# Substitutions in a minibinder against TusB

The target is the sulfurtransferase TusB from Gammaproteobacteria.

Target sequence: MLHTVNKSPLTSSCLNNCLRAIGDNDGLLLIEDGVYGADKHQGLKLKPLPSGITVYALKADVEARGLMGRLSEDVRVIDDQEFVDLVVSHNASQSWY

Starting minibinder, the first parent sequence: SIPDEININAGQAPTFLRLLRRYFEDPSRRRILEKILTPEDLRKAERITVRFFSEGPPGVILSDEEIQVLSRVLLRLYNYFHQ

Structure prediction before any mutation:
């Protein structure tokens, strides 16, 4: 399951709701304001998470918000190609609003 | 895997549409779509994207035809990045 969150944890419970439902070996994709969830000063502590969870953040959104170098170490920054590859490799997704 | 054909399902479409929206909104990304899509598929994909986000994503239903358009766009982008 690929979970997508586009809202900041500072303004929305969407990330928290996602983390309560996320299971082993799921993916978490942070886009738009959701990338603030990966800011090590304000955002998600990525532990504890279920086993095998990968957290992705879209590079364009990270750069636009000045967050390069501020992300939690466990977050994988991805480009558009990797985003497309994630869509192709995950047969189910959940967008959190 | 790297398929010669991509057929997405309704569960994958919302995630792809979030990427596709930015491709229509960003001029440099829009030029990529213009290069790889027919004018008809470009118009169809843009209409699908606008409708999906203007109607509020929870509860938007995509038709089989709309899913087929999105599948073609995804394949074209996939090939663009993997060539």
């Amino acid at each position: 399951m690929l979970h997508t969150v586009n809202k900041s944890p500072l303004t929305s419970s969407c990330l928290n709701n996602c983390l309560r439902a996320i299971g082993d070996n799921d993916g978490l994709l942070l886009i738009e304001d959701g990338v603030y969830g990966a800011d090590k000063h304000q955002g998600l502590k990525l532990k504890p998470l279920p086993s095998g969870i990968t957290v992705y953040a879209l590079k364009a959104d990270v750069e636009a918000r000045g967050l390069m170098g501020r992300l939690s170490e466990d977050v994988r920054v991805i480009d558009d190609q990797e985003f497309v590859d994630l869509v192709v490799s995950h047969n189910a997704s959940q967008s959190w609003y | 895997s790297i398929p010669d054909e991509i057929n997405i399902n309704a569960g994958q479409a919302p995630t792809f549409l979030r990427l596709l929206r930015r491709y229509f909104e960003d001029p440099s990304r829009r030029r990529i779509l213009e290069k790889i899509l027919t004018p008809e598929d470009l118009r169809k994909a843009e209409r699908i994207t606008v409708r999906f986000f203007s109607e509020g994503p929870p509860g938007v239903i995509l038709s089989d035809e709309e899913i087929q358009v999105l599948s073609r766009v995804l394949l074209r982008l996939y090939n663009y990045f993997h060539q």

All structures and outcomes here are computed, and none has been confirmed by experiment.

1. With Y78F+F81R, computed binding goes down, so the parent sequence stays. In binder helix 4, Phe78 covers target Val84 and Val88 as the tyrosine did. Phe81 lay against target Asp80, Gln81 and Val84, whereas arginine only grazes Gln81, probably the costlier change. Binder Tyr23 also loses its hydrogen bond to target Asp80.

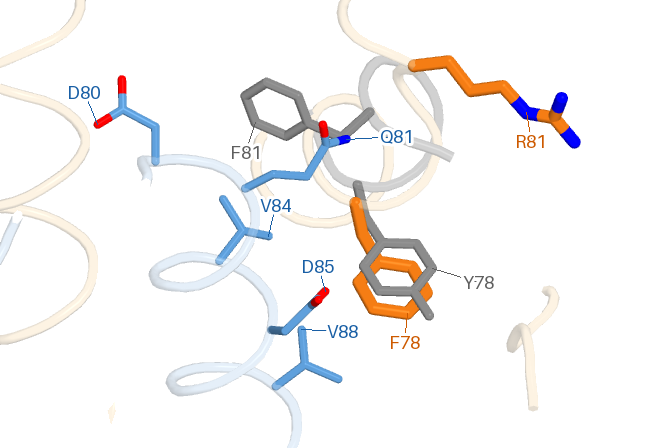
Y78F+F81R near target Asp80, Gln81, Val84 and Val88, with old side chains gray, new ones orange and target residues blue. Throughout, dashed lines are the polar contacts of just the one model drawn; some don't hold up in repeat predictions, and the text doesn't count them.

2. F16Y+F81K is expected to be a far weaker binder and is dropped. Either ring at position 16, in binder helix 1, just brushes target Val87. Lys81 keeps target Gln81 but gives up Asp80 and Val84, and the binder's Tyr23 hydrogen bond disappears again. These contacts do not explain why the fall is so much larger.

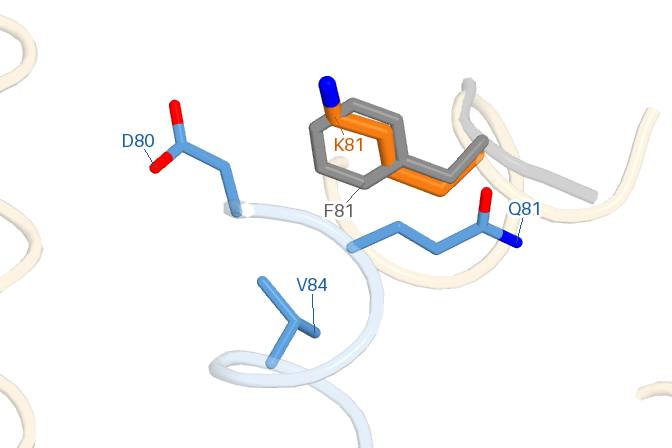
F81K beside target Asp80, Gln81 and Val84.

3. R18Y+L19W is predicted to be neutral and is not kept. In binder helix 1, Tyr18 retains the arginine's contacts with target Asn6, Ile31 and Tyr97 and adds Glu32. Trp19 extends beyond target Phe83 to Leu58, Val84 and Asp80, hydrogen bonding to the last. Touching more surface is apparently not enough.

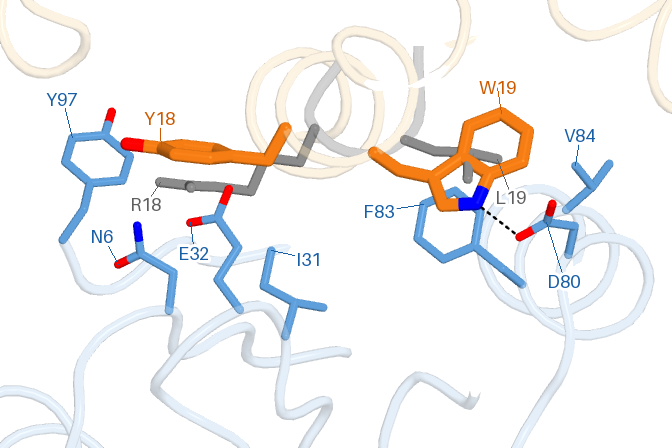
R18Y+L19W among target Asn6, Ile31, Asp80, Phe83 and Tyr97.

4. Computed binding falls with G11V+F81T, and the mutant is discarded. Val11, in binder helix 1, gains packing against target Ala92 and a backbone hydrogen bond to Ser93. Thr81, however, holds only target Gln81, again suggesting a cost to uncovering Asp80 and Val84.

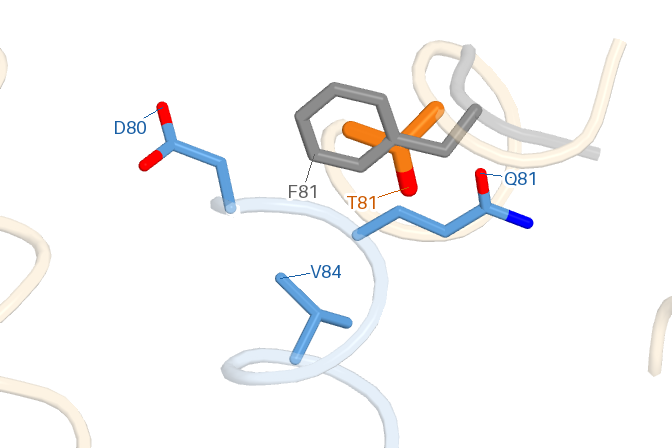
F81T beside target Asp80, Gln81 and Val84.

5. R22Q+Y23E is predicted to be deleterious and is rejected. In binder helix 1, Gln22 loses the arginine's salt bridge to target Asp61 and most of its contact with Leu58. Glu23 puts a carboxylate near target Asp80, where tyrosine offered a hydrogen bond. Both substitutions seem poorly matched to this acidic surface.

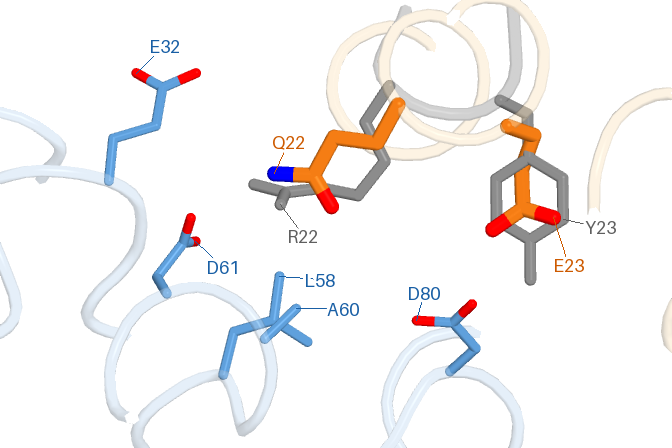
R22Q+Y23E with target Glu32, Leu58, Asp61 and Asp80.

6. F52V+P57R leaves computed binding about level, and the parent sequence stands. Phe52 in binder helix 3 grazed target Tyr97, and Pro57 in the following loop rested on it. Neither replacement makes a lasting contact, so those interactions appear dispensable.

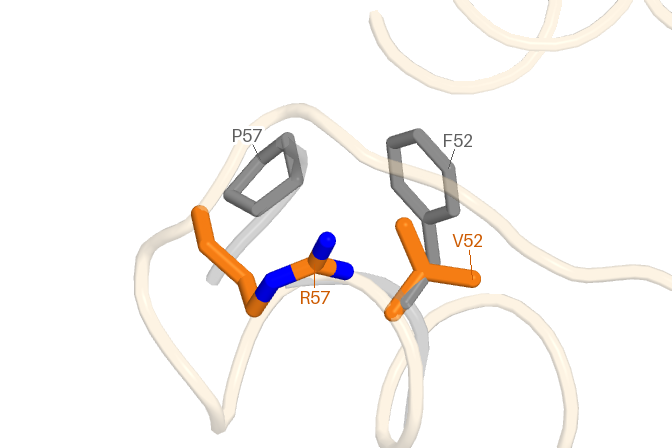
F52V+P57R, with the old binder laid onto the new pose and no target residue near enough to draw.

7. With R18F+S28A, computed binding goes up, and this becomes the parent sequence. Phe18 keeps target Asn6, Ile31 and Tyr97 and adds Glu32, while binder Thr15 gains a backbone hydrogen bond to target Ser95. Position 28, in binder helix 2, makes no steady contact either way. A ring suiting this partly hydrophobic patch is the likelier explanation, though neither substitution is tested alone.

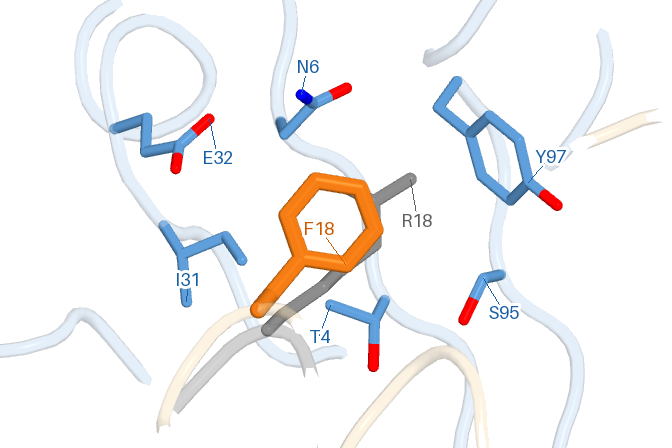
R18F among target Asn6, Ile31, Glu32 and Tyr97.

8. P14I+F18Y is predicted to be beneficial, and both substitutions are carried forward. Ile14 in binder helix 1 only skims target Ser95 and Tyr97, as proline did, and Tyr18 loses target Glu32 and Tyr97. The gain may be indirect: binder Gln12 now lies against target His90, and binder Thr15 trades its backbone bond to target Ser95 for a hydrogen bond to Ser93 and contact with Val87.

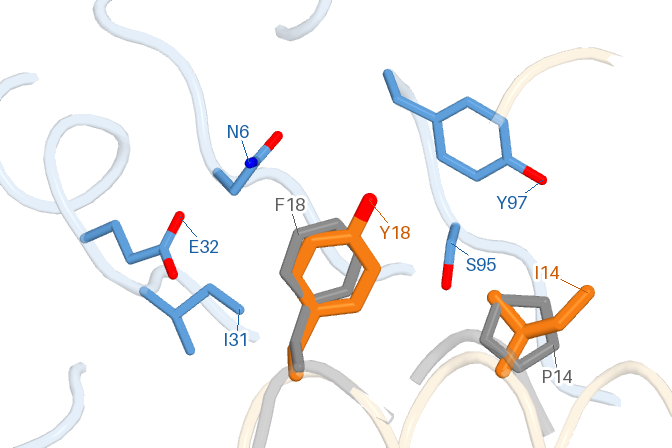
P14I+F18Y near target Asn6, Ile31, Ser95 and Tyr97.

9. The T15E+Y78V mutant is expected to be a weaker binder and is set aside. In binder helix 1, Glu15 hydrogen bonds to target Thr4 but forfeits the threonine's bonds to Ser93 and Ser95 and its contact with Phe83. The shorter Val78 reaches target Val84 but not Val88. Either loss could be responsible.

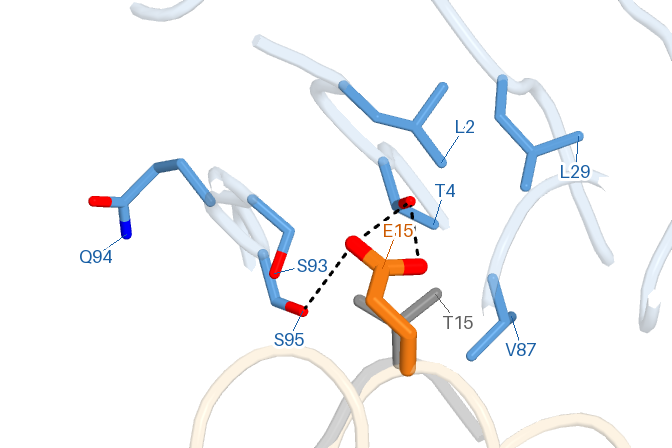
T15E among target Thr4, Val87, Ser93 and Ser95.

10. Computed binding hardly moves with L19I+F81L, which is not adopted. Ile19 meets target Asp80 and Phe83 as leucine did, and Leu81 preserves contact with target Asp80, Gln81 and Val84. An aliphatic side chain seems able to stand in for the ring here.

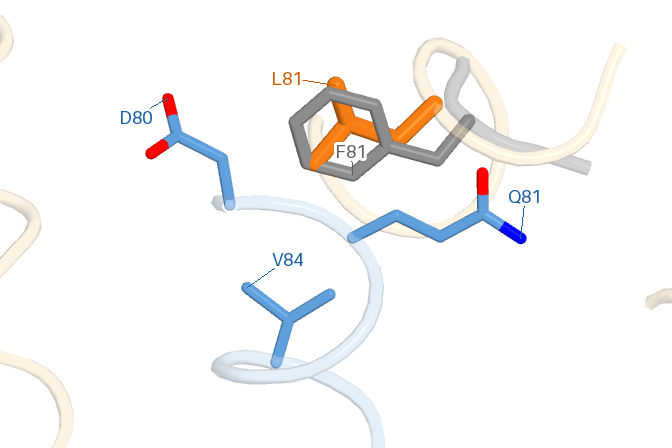
F81L beside target Asp80, Gln81 and Val84.

11. Y23F+L74A lowers computed binding and is dropped. Phe23 still leans on target Asp80 but lacks the hydroxyl that bonded to it. In binder helix 4, Leu74 covered target Val84 and Val88, while alanine scarcely reaches Val84. The polar and hydrophobic losses cannot be separated.

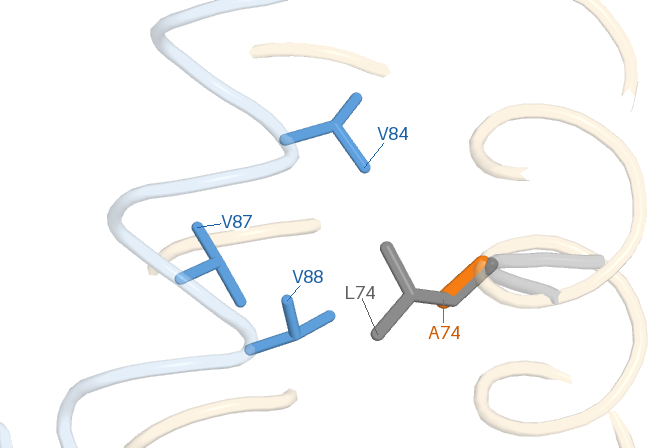
L74A facing target Val84, Val87 and Val88.

12. Q12L+F81S is predicted to be neutral, leaving the parent sequence in place. In binder helix 1, Leu12 exchanges hydrogen bonds to the backbone of target Val87 and His90 for broader packing on Val87 and His90 through Ser93. Ser81 retains only target Gln81. Since similar losses accompanied earlier declines, Leu12 may be compensating, or position 81 may matter less in this parent sequence.

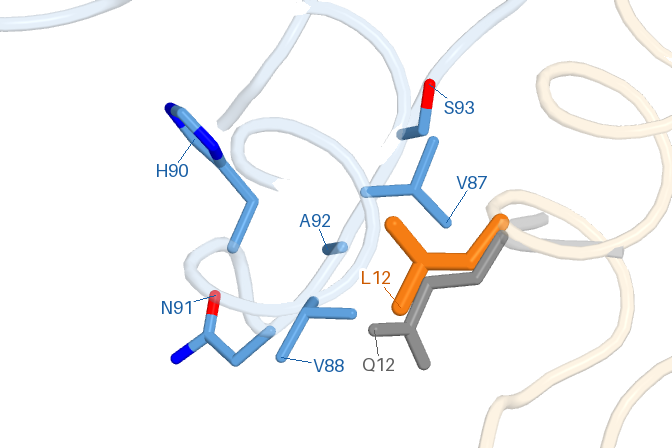
Q12L against target Val87, His90, Asn91, Ala92 and Ser93.

13. T49V+P58G makes little difference to computed binding and is not retained. Position 49, in binder helix 3, stays out of steady contact. Gly58 largely releases target Tyr97, but its loop neighbor Pro57 gains a backbone hydrogen bond to that residue, perhaps offsetting the loss.

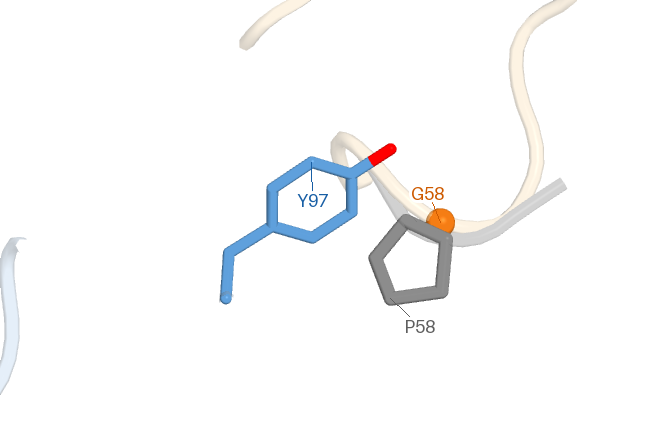
P58G next to target Tyr97.

14. L74V+F81L is expected to bind about as well as the parent sequence, which stays. Val74 only brushes target Val84 and Val88, and Leu81 keeps target Asp80 and Gln81 without Val84. Thinner packing seems tolerable here, possibly because binder Phe16 and His82 settle onto target Val87 and Gln81, respectively.

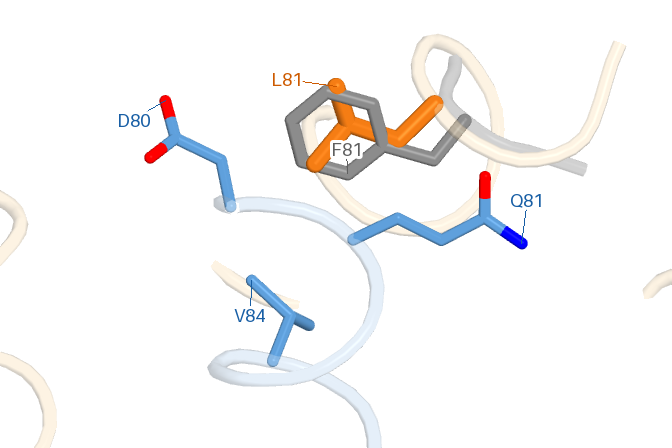
F81L with target Asp80, Gln81 and Val84.

15. The prediction for R22Y+Y78F is neutral, and neither substitution is kept. Tyr22 replaces salt bridges to target Glu32 and Asp61 with packing on Leu58, Ala60 and Asp61 and a hydrogen bond to Asp61, apparently an even trade. Phe78 still covers target Val84 and Val88, suggesting the hydroxyl adds little.

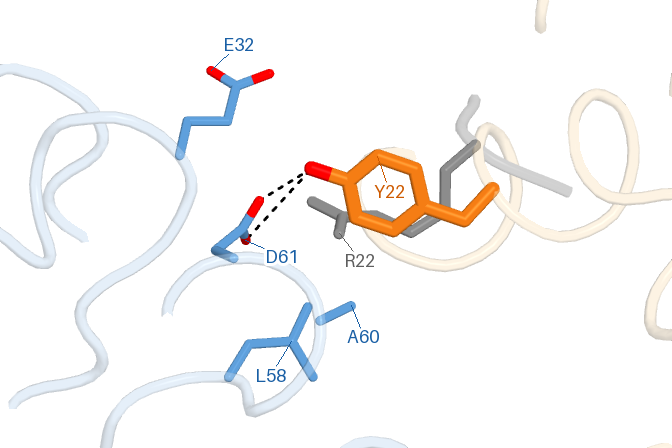
R22Y near target Glu32, Leu58, Ala60 and Asp61.

16. P3K+Y18F is expected to be a stronger binder and becomes the parent sequence. Lys3, in the binder's N-terminal loop, lightly touches target Val88, where proline made no steady contact. Phe18 regains target Tyr97, which also forms a backbone hydrogen bond with binder Pro57. Closer engagement of that tyrosine may explain the gain, although Lys3 could contribute.

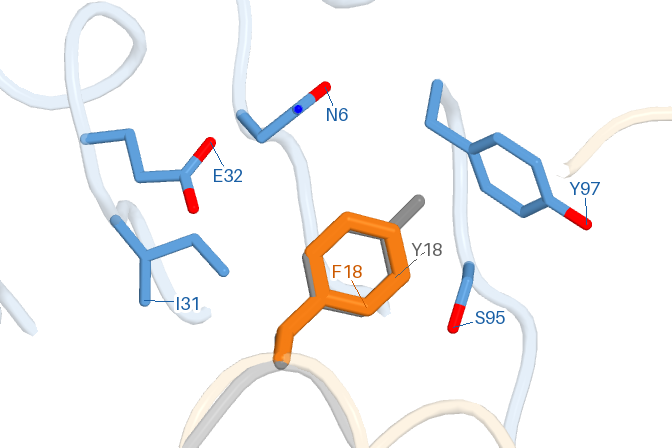
Y18F among target Asn6, Ile31 and Tyr97.

17. With R21A+L77Y, computed binding is essentially unchanged, so the mutant is left behind. Ala21 removes a salt bridge from binder helix 1 to target Glu32, and Tyr77 in helix 4 sits on target Val84 as leucine did. The bridge may be redundant, since binder Arg22 also pairs with that glutamate.

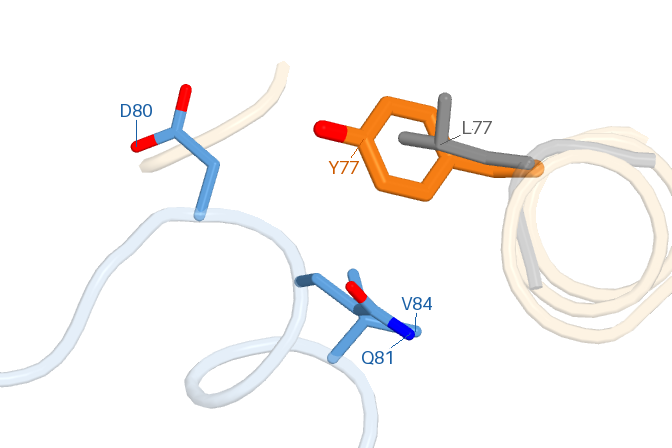
L77Y beside target Asp80, Gln81 and Val84.

The best design is mutant 16, which carries P3K+P14I+R18F+S28A relative to the start. It is predicted to bind far better than the starting design, with a confidently modelled interface.

Final sequence: SIKDEININAGQAITFLFLLRRYFEDPARRRILEKILTPEDLRKAERITVRFFSEGPPGVILSDEEIQVLSRVLLRLYNYFHQ

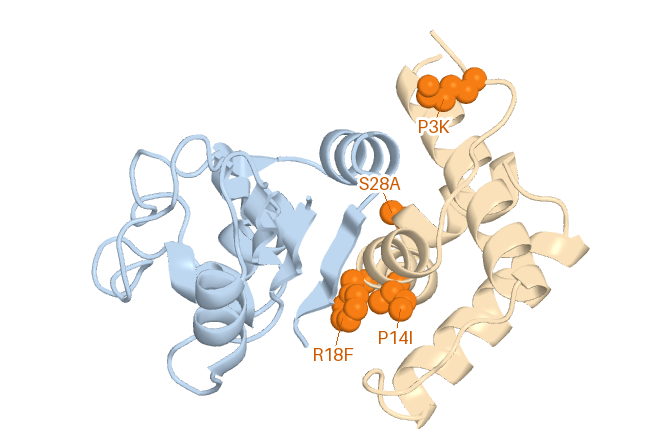
The final complex, with the target pale blue, the binder pale orange and side chains that differ from the start as orange spheres.

The predictions favor an interface carried by binder helices 1 and 4. In helix 1, they favor an aromatic residue at position 18 against target Asn6 and Ile31. Every improved mutant has one, and phenylalanine also reaches target Tyr97, though paired substitutions leave its advantage over tyrosine unproven. Position 15 suits a small hydroxyl-bearing residue that bonds to target Ser93 and Ser95, while position 12 accepts glutamine or leucine. The target's acidic Glu32, Asp61 and Asp80 appear to want cations or well-placed hydrogen bond donors: arginine or tyrosine at binder position 22, and tyrosine at 23.

In helix 4, the predictions favor hydrophobic cover for target Val84 and Val88 and their neighbors, with leucine or valine at binder position 74, a ring at 78, and phenylalanine or leucine at 81. They argue against glutamate at 15 or 23, alanine at 74, valine at 78, and arginine, lysine or threonine at 81, although each of these is seen only alongside a second substitution.